# Reshaping a nanobody against a PRC-barrel protein

The target is a PRC-barrel domain-containing protein from a Chloroflexota bacterium, possibly just one domain of it.

Target sequence: MVGDRMFEDETSVAWRAMPRHAPVVGADGAEIGTAETLLADDDEDIFHGIVLKRKPGGEKVEIPARRITRITTRRVVTDLGPSDAQALPAYKEK

Starting nanobody: QVQLQESGGGLVQAGGSLRLSCAASGSLSSLRRTGWYRQAPGKQRELVAVIQGDDTDYADSVKGRFTISRDNAKNTVYLQMDSLRPEDTAVYYCNAISRGNLGQHYWGQGTQVTVSS

Predicted starting complex, target first:
């Protein structure tokens, strides 16, 4: 997994401070889309995950918090491999 | 502030089983996610399994053979490894991410698993 030390020079931020439309990268460091929405319960201080807008195609899918390893001032880092990234569940509007 | 200690590695024949343990120095309730990675000689470290709450995910190569679990009373995360294959030979690392806003990462020292044919 070439990218397990990637982005060490970036500053980590709390999930509440996720940058708007942040690039989302998979385990190999390749961008898989942009972070469109936090899935969280602010009142309970619970981070559930994010809505990803895929690249290519623009489909909205969910990435659960357990696959999100870090959020920086510049991006969201996941441990998703390519097949995992393709298998993400569609986001259901609320 | 959290220390992770792996145990349970060793030599086992193909088709055999091992259970790895990862004991945490603090309460598991302070951790958002725990999991296992592995690194074979000459290869990159790769994800094996993760658990957050009751939700789990596994690498494709281990699905159906490995099971991650946790015991909060013992502050321990387990990786049950069944139907082991020579390609599972690696150093296995416990990893955790704190529940706090910054998501601090913690790593264990690793435990060797060697699967002989």
């Amino acid at each position: 997994m070439v990218g397990d030390r990637m982005f060490e020079d970036e500053t980590s931020v709390a999930w509440r401070a996720m940058p708007r439309h942040a690039p989302v990268v998979g385990a190999d460091g390749a961008e898989i889309g942009t972070a469109e929405t936090l899935l969280a319960d602010d009142d309970e201080d619970i981070f559930h995950g994010i809505v990803l807008k895929r690249k290519p195609g623009g489909e909205k899918v969910e990435i659960p918090a357990r696959r999100i390893t870090r959020i920086t001032t510049r991006r969201v880092v996941t441990d998703l491999g390519p097949s995992d990234a393709q298998a993400l569940p569609a986001y259901k509007e609320k | 502030q959290v220390q992770l200690q792996e145990s349970g590695g060793g030599l086992v024949q193909a088709g055999g089983s091992l259970r790895l343990s990862c004991a945490a120095s603090g309460s598991l309730s302070s951790l958002r996610r725990t999991g296992w990675y592995r690194q074979a000689p000459g290869k990159q470290r790769e994800l094996v399994a993760v658990i957050q709450g009751d939700d789990t995910d596994y690498a494709d190569s281990v699905k159906g053979r490995f099971t991650i679990s946790r015991d909060n009373a013992k502050n321990t995360v387990y990786l049950q490894m069944d139907s082991l294959r020579p390609e599972d030979t690696a150093v296995y690392y416990c990893n955790a991410i704190s529940r706090g806003n910054l998501g601090q990462h913690y790593w264990g020292q690793g435990t060797q698993v060697t699967v002989s044919s």

The target site includes helical Ala65, Arg66 and Arg67, strand residues Phe47, Thr69 and Arg70, and loop residues Ser12 to Trp15, Ile68 and Asp79. All structures here are computed rather than measured, so every binding effect is a prediction.

Each mutant is compared with the baseline, the best design so far. Swaps are always in the nanobody, numbered sequentially rather than by an antibody scheme. Its three binding loops are CDR1, CDR2 and CDR3.

## 1. R32S/D57M

Is the R32S/D57M mutant predicted to bind the target worse?

Result: Yes, far worse. In the baseline, CDR1's Arg32 hydrogen-bonds to the target backbone at Ala65 and Ile68, while CDR2's Asp57 forms salt bridges with target Arg66 and Arg67. Serine has little reach and methionine no charge, which may explain why no reliable binding arrangement emerges.

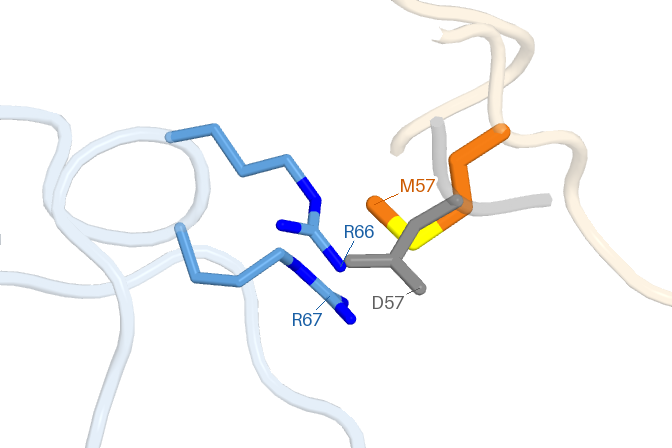
D57M near target Arg66 and Arg67, with the old side chain gray, the new one orange and target residues blue. Each close-up shows one of several predicted models, with close polar atoms joined by dashes; the discussion ignores those that don't recur across predictions.

## 2. R33Y/L102D

After R33Y/L102D, is the nanobody expected to bind more or less avidly?

Result: Much less avidly, it seems. CDR1's Arg33 pairs with target Asp79 and hydrogen-bonds to the backbone of target Arg66. CDR3's Leu102 rests against target Ser12 and Val13. The mutant's placement is uncertain, plausibly because it removes a salt bridge and puts charge into a nonpolar contact.

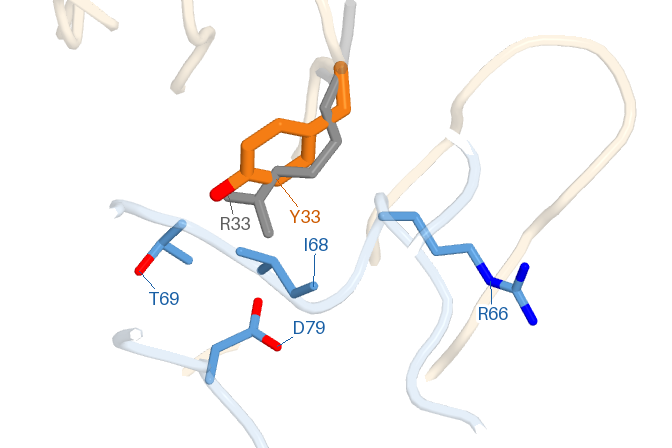
R33Y laid onto the baseline pose, near target Arg66 and Asp79.

## 3. D55S/I97Y

Does D55S/I97Y reduce predicted binding?

Result: Yes, sharply. CDR2's Asp55 makes a salt bridge with target Arg66, and CDR3's Ile97 lies against target Thr69. Serine gives up the charge and tyrosine may be too bulky, but without a trustworthy model of the complex both remain guesses.

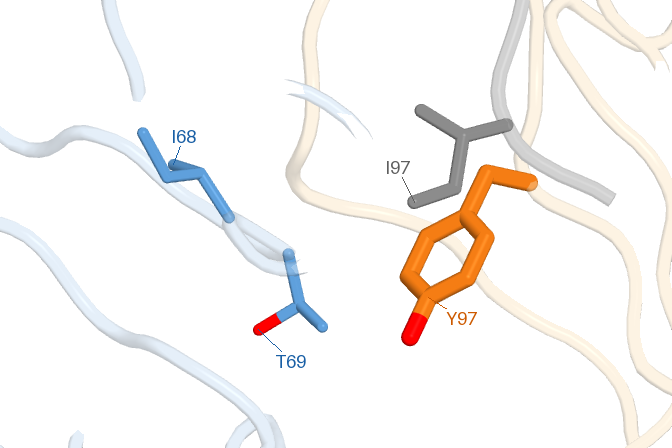
I97Y beside target Ile68 and Thr69.

## 4. Q52F/H105E

Is Q52F/H105E worth synthesizing for tighter binding, judging by the prediction?

Result: No, it probably binds worse. CDR2's Gln52 and CDR3's His105 hydrogen-bond to the target backbone at Arg66 and Thr69, respectively. Both bonds vanish as the nanobody adopts a different pose, with Phe52 grazing target Asp4 and Glu105 meeting target Pro82.

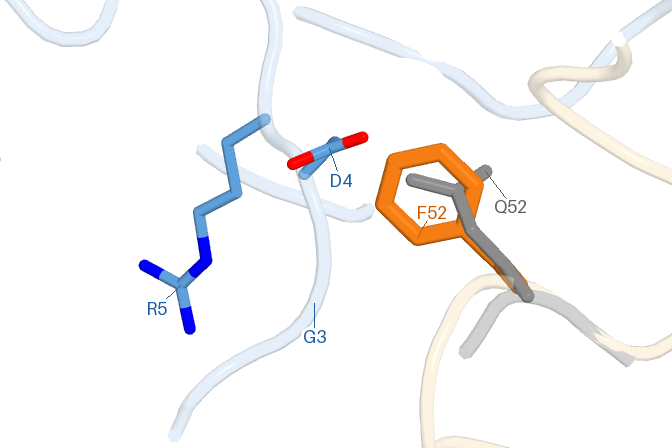
Q52F near target Asp4, with the old binder laid onto the new pose.

## 5. D57S/N101A

Is D57S/N101A predicted to bind less or more avidly than the baseline?

Result: Far less avidly. The swaps remove Asp57's two salt bridges and trim CDR3's Asn101, which touches target Ala14. No dependable pose results. The lost charge is a likely cause, though the alanine may contribute.

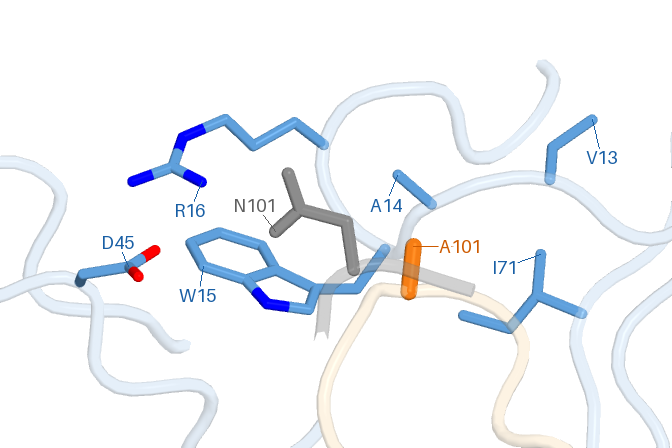
N101A laid onto the baseline pose, near target Ala14 and Trp15.

## 6. N101P/H105Q

Is the N101P/H105Q mutant expected to bind worse?

Result: No, better, and it becomes the baseline. Pro101 keeps the contact with target Ala14 and adds a backbone-to-backbone hydrogen bond with target Trp15. Gln105 only brushes target Thr69, losing the histidine's hydrogen bond. Proline may stiffen CDR3 in a useful shape, although the two effects cannot be separated.

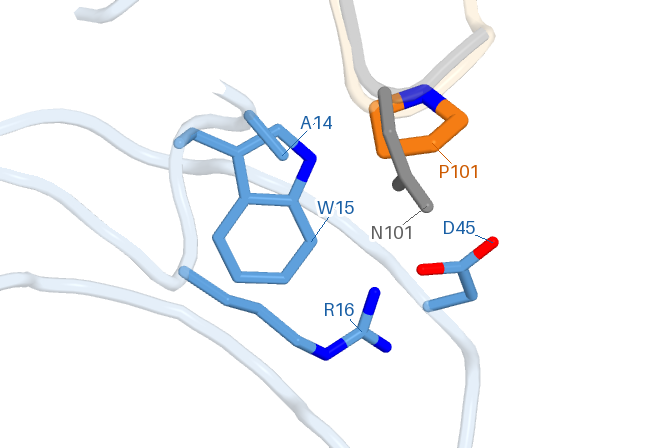
N101P beside target Ala14 and Trp15.

## 7. V50W/G103N

After V50W/G103N, is modelled binding more or less avid?

Result: Much less avid. CDR2's Val50 sits against target Arg66, and CDR3's Gly103 hardly reaches target Thr69. The mutant cannot be placed with confidence. Tryptophan may crowd the arginine, or asparagine may suit its surroundings poorly.

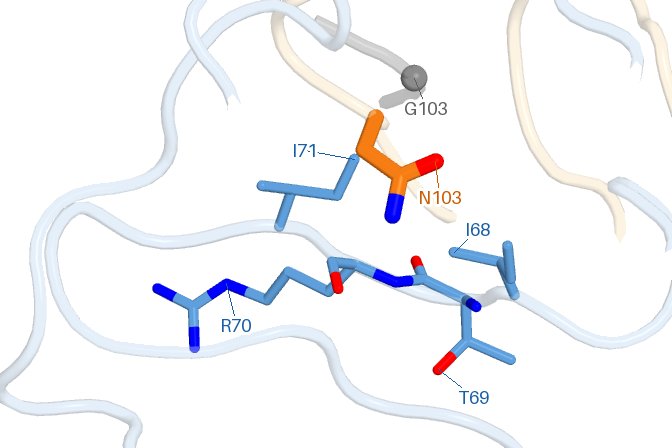
G103N laid onto the baseline pose, near target Thr69 and Arg70.

## 8. Q52Y/L102V

Does Q52Y/L102V reduce binding in the models?

Result: Yes, greatly. Tyr52 touches target Ala65 and Arg66 but lacks the glutamine's hydrogen bond. Val102 spreads from target Val13 to Ser12 and Ala14 as well. Meanwhile, the nanobody's Arg32 loses both backbone hydrogen bonds and its contact with target Phe47, perhaps displaced by the aromatic ring.

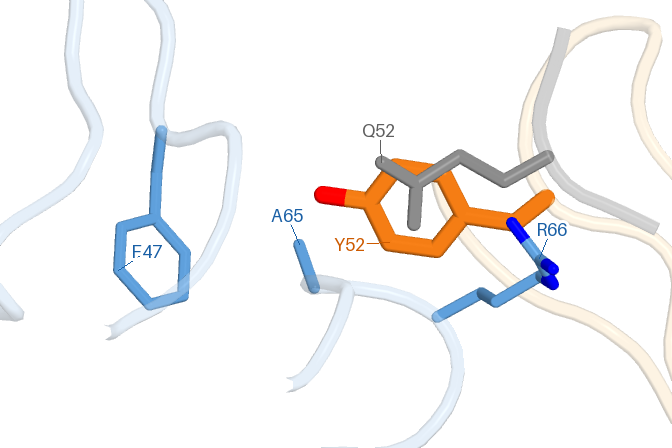
Q52Y among target Phe47, Ala65 and Arg66.

## 9. L102M/G103L

Do the predictions make L102M/G103L worth synthesizing for tighter binding?

Result: Yes, it likely binds better, and both swaps carry forward. Met102 spans target Ser12 to Ala14. Leu103 reaches target Trp15, Ile68, Arg70 and Ile71, plausibly covering nonpolar surface that glycine leaves bare. Gln105 gains a hydrogen bond to the target's Thr69 backbone, although Arg32 leaves target Phe47 and Gln52 leaves target Ala65.

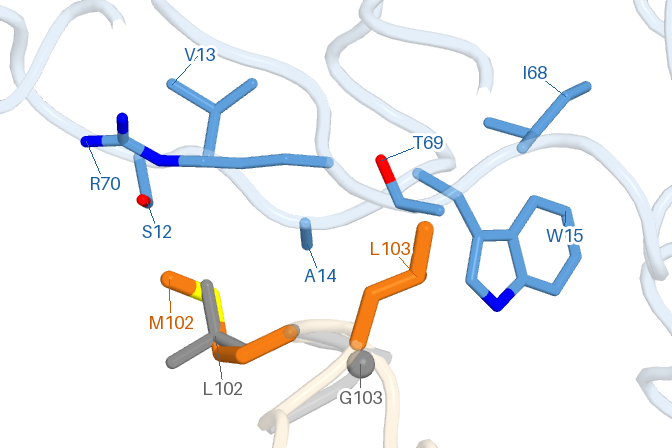
L102M and G103L near target Val13, Trp15 and Ile68.

## 10. D57E/L103I

Is D57E/L103I computed to bind less or more avidly than the baseline?

Result: Far less avidly, despite the conservative swaps. Glu57 keeps both salt bridges but approaches the like-charged target Asp84. Ile103 lies along target Thr69 to Ile71, abandoning Trp15 and Ile68. Either change could outweigh the new hydrogen bonds from Gly100 to target Trp15 and Trp107 to target Asp4.

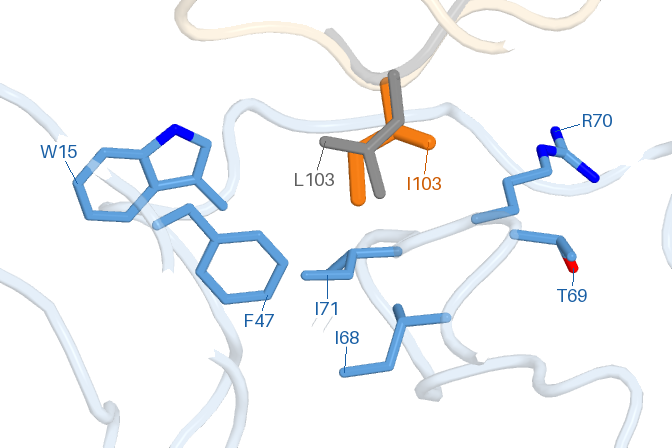
L103I with target Trp15 and Ile68 to Ile71.

## 11. G100V/L103T

Is the G100V/L103T mutant predicted to bind worse?

Result: Yes, much worse. CDR3's Gly100 skims target Trp15, whereas valine makes no lasting contact. Small, polar Thr103 trades leucine's contacts for target Ser12. Met102 moves over to target Trp15 and Phe47, and Pro101 loses its backbone bond, suggesting an unfavorable loop rearrangement.

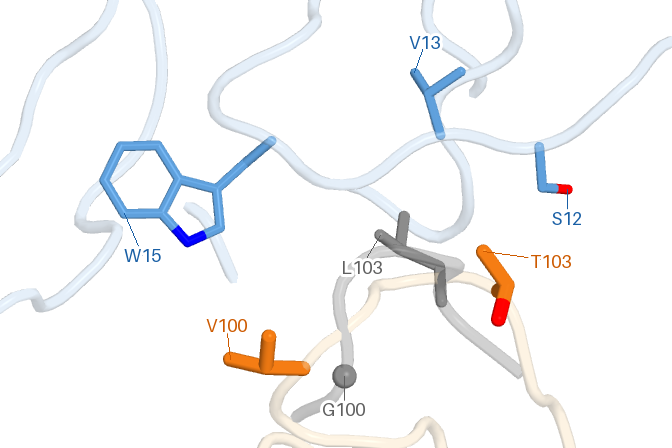
G100V and L103T near target Ser12 and Trp15, with the old binder laid onto the new pose.

## 12. R33L/D57P

After R33L/D57P, should we expect more or less avid binding?

Result: Much less avid, with no convincing pose. Neutral side chains cannot replace the salt bridges from Arg33 to target Asp79 or from Asp57 to the target's arginines. Proline may also distort CDR2.

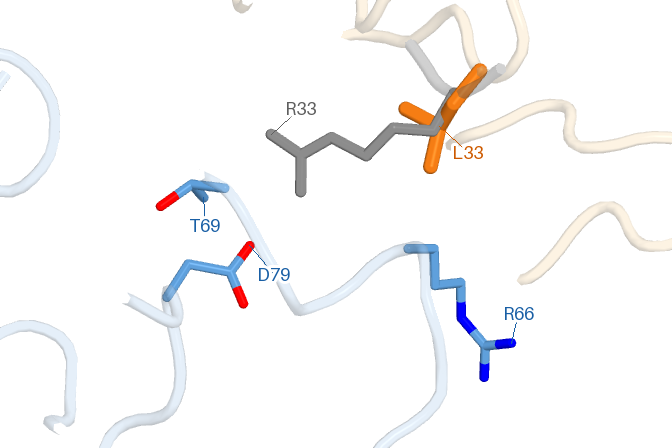
R33L near target Arg66 and Asp79.

## 13. V50Y/D57Y

Does V50Y/D57Y reduce predicted binding?

Result: Yes, severely. Two large rings replace Val50 and Asp57, compact neighbors of target Arg66. The models settle on no clear arrangement, which would fit crowding, lost charge pairing or both.

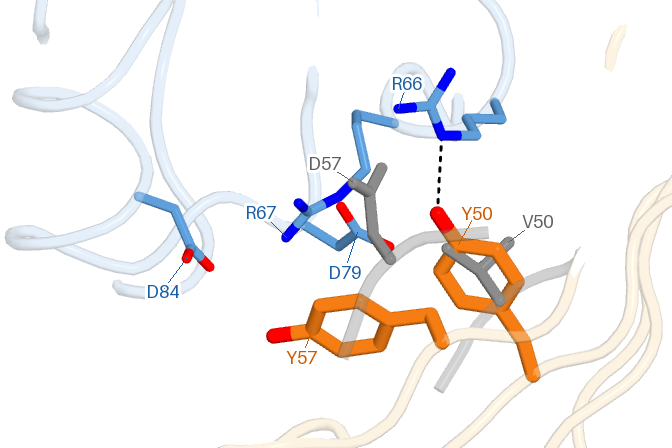
V50Y and D57Y near target Arg66 and Arg67.

## 14. Q52S/S98G

Going by the models, is Q52S/S98G worth synthesizing for tighter binding?

Result: Yes, it likely binds better, and it is the new baseline. Ser52 still touches target Arg66, without glutamine's hydrogen bond. CDR3 position 98 has no steady target contact before or after. Arg32 shifts its hydrogen bond from the target's Ala65 backbone to that of Phe47, and nestles against that residue. Serine may make room for this, or glycine may relax CDR3.

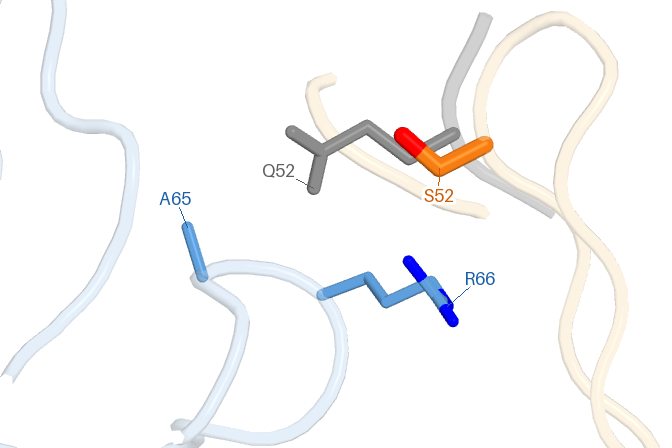
Q52S beside target Ala65 and Arg66.

## 15. D55W/M102H

Is D55W/M102H expected to bind less or more avidly than the baseline?

Result: Far less avidly. Trp55 touches target Arg66 but cannot form aspartate's salt bridge, and His102 keeps target Val13 and Ala14 but loses Ser12. The pose shifts, weakening contacts elsewhere, including the hydrogen bond from framework Asp60 to target Ser83.

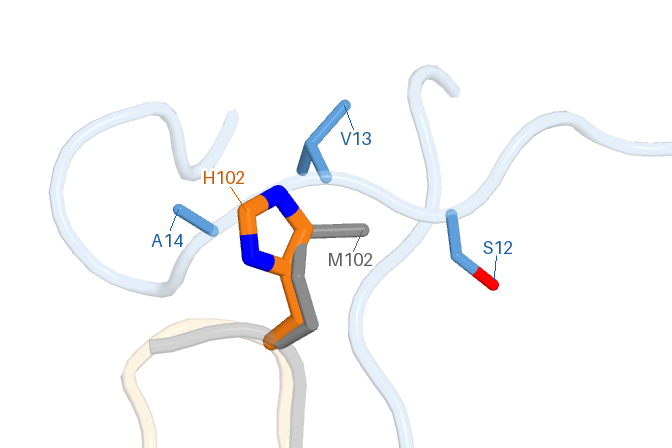
M102H beside target Ser12, Val13 and Ala14.

## 16. R32L/L103G

Is the R32L/L103G mutant predicted to bind worse?

Result: Yes, worse. Leu32 retains target Ala65 but loses both the hydrogen bond and the packing at target Phe47. Gly103 has no side chain to reach target Trp15 and Ile68, and only grazes Thr69. Both losses plausibly matter.

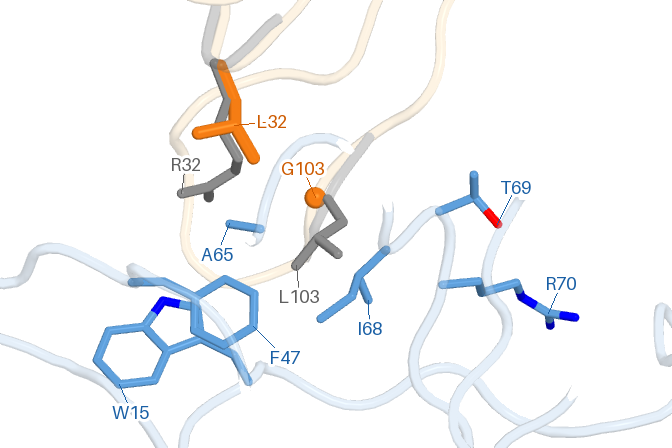
R32L and L103G near target Trp15, Phe47, Ala65 and Ile68.

## 17. R32Y/P101N

After R32Y/P101N, is predicted binding more or less avid?

Result: Much less avid. Tyr32 also keeps target Ala65 and loses Phe47, while Leu103 slips from target Ile68 to Ile71. Asn101 preserves the backbone bond to target Trp15, so that bond does not require proline. The missing arginine or a looser loop could be responsible.

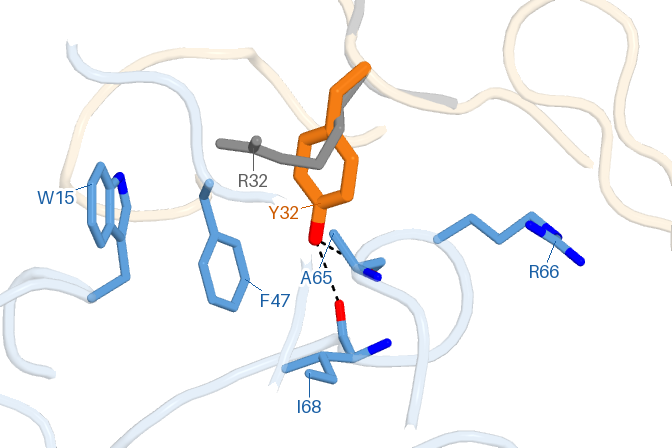
R32Y near target Phe47 and Ala65.

## 18. R33H/D57K

Does R33H/D57K reduce computed binding?

Result: Yes, drastically, leaving the pose unresolved. Histidine is shorter than Arg33 and mostly neutral, making it a poor partner for target Asp79. Lys57 brings positive charge toward target Arg66 and Arg67, probably turning attraction into repulsion.

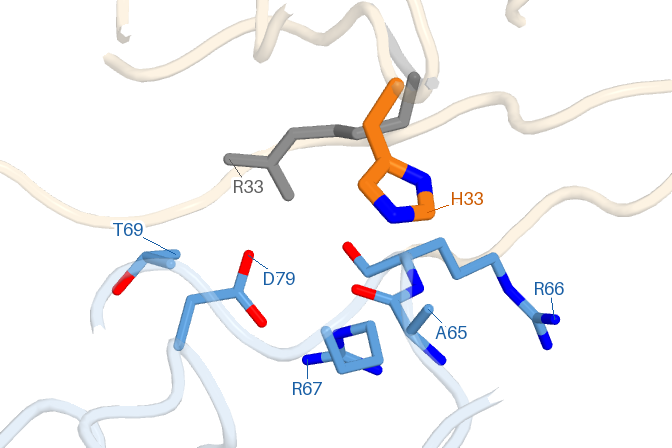
R33H laid onto the baseline pose, near target Arg66 and Asp79.

## 19. V50E/I97V

Do the predictions make V50E/I97V worth synthesizing for tighter binding?

Result: No, it probably binds far worse, and no credible pose is found. Val50 now lightly touches target Arg66 and Arg67, and Ile97 still meets target Thr69. Glutamate looks complementary to those arginines, but may crowd the nanobody's own acids, and valine may shorten a useful contact. The contacts leave the cause open.

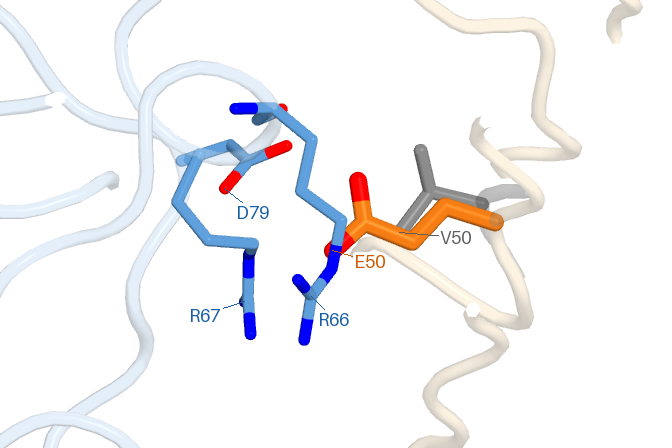
V50E near target Arg66, Arg67 and Asp79.

## What this target wants

The best design is mutant 14, which combines Q52S/S98G/N101P/L102M/G103L/H105Q. It has a confidently modelled interface and is predicted to bind far better than the starting nanobody.

Final sequence: QVQLQESGGGLVQAGGSLRLSCAASGSLSSLRRTGWYRQAPGKQRELVAVISGDDTDYADSVKGRFTISRDNAKNTVYLQMDSLRPEDTAVYYCNAIGRGPMLQQYWGQGTQVTVSS

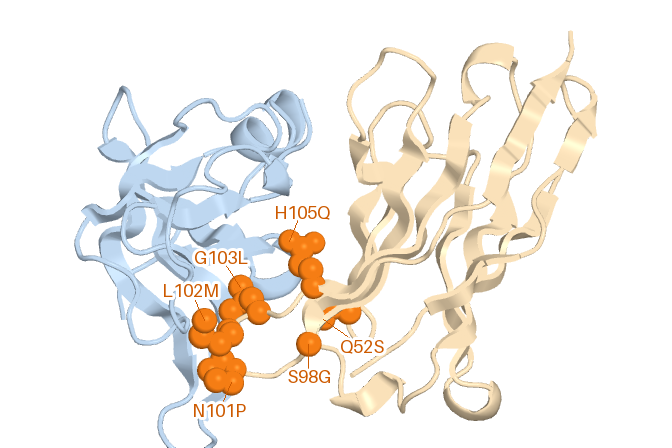
The final complex, with the target pale blue, the nanobody pale orange and side chains that differ from the start as orange spheres.

Every mutant carries two swaps, so preferences at single positions are inferences. The predictions favor a charged core: Asp55 and Asp57 facing the target's Arg66/Arg67 pair, Arg33 pairing with target Asp79, and Arg32 reaching the target backbone at Phe47. Beside these, they favor compact Val50 and Ser52.

In CDR3, they favor nonpolar side chains: Pro101 beside target Trp15, Met102 along target Ser12 to Ala14, and Leu103 against target Trp15 and Ile68. Ile97 and Gln105 hold target Thr69 through packing and a hydrogen bond.

The models argue against aromatic rings at nanobody positions 50 and 52, against replacing the core's charged residues, and against polar or beta-branched side chains at 102 and 103. Even the mutant with glutamate at 57 fares poorly, so reach and shape appear to matter alongside charge.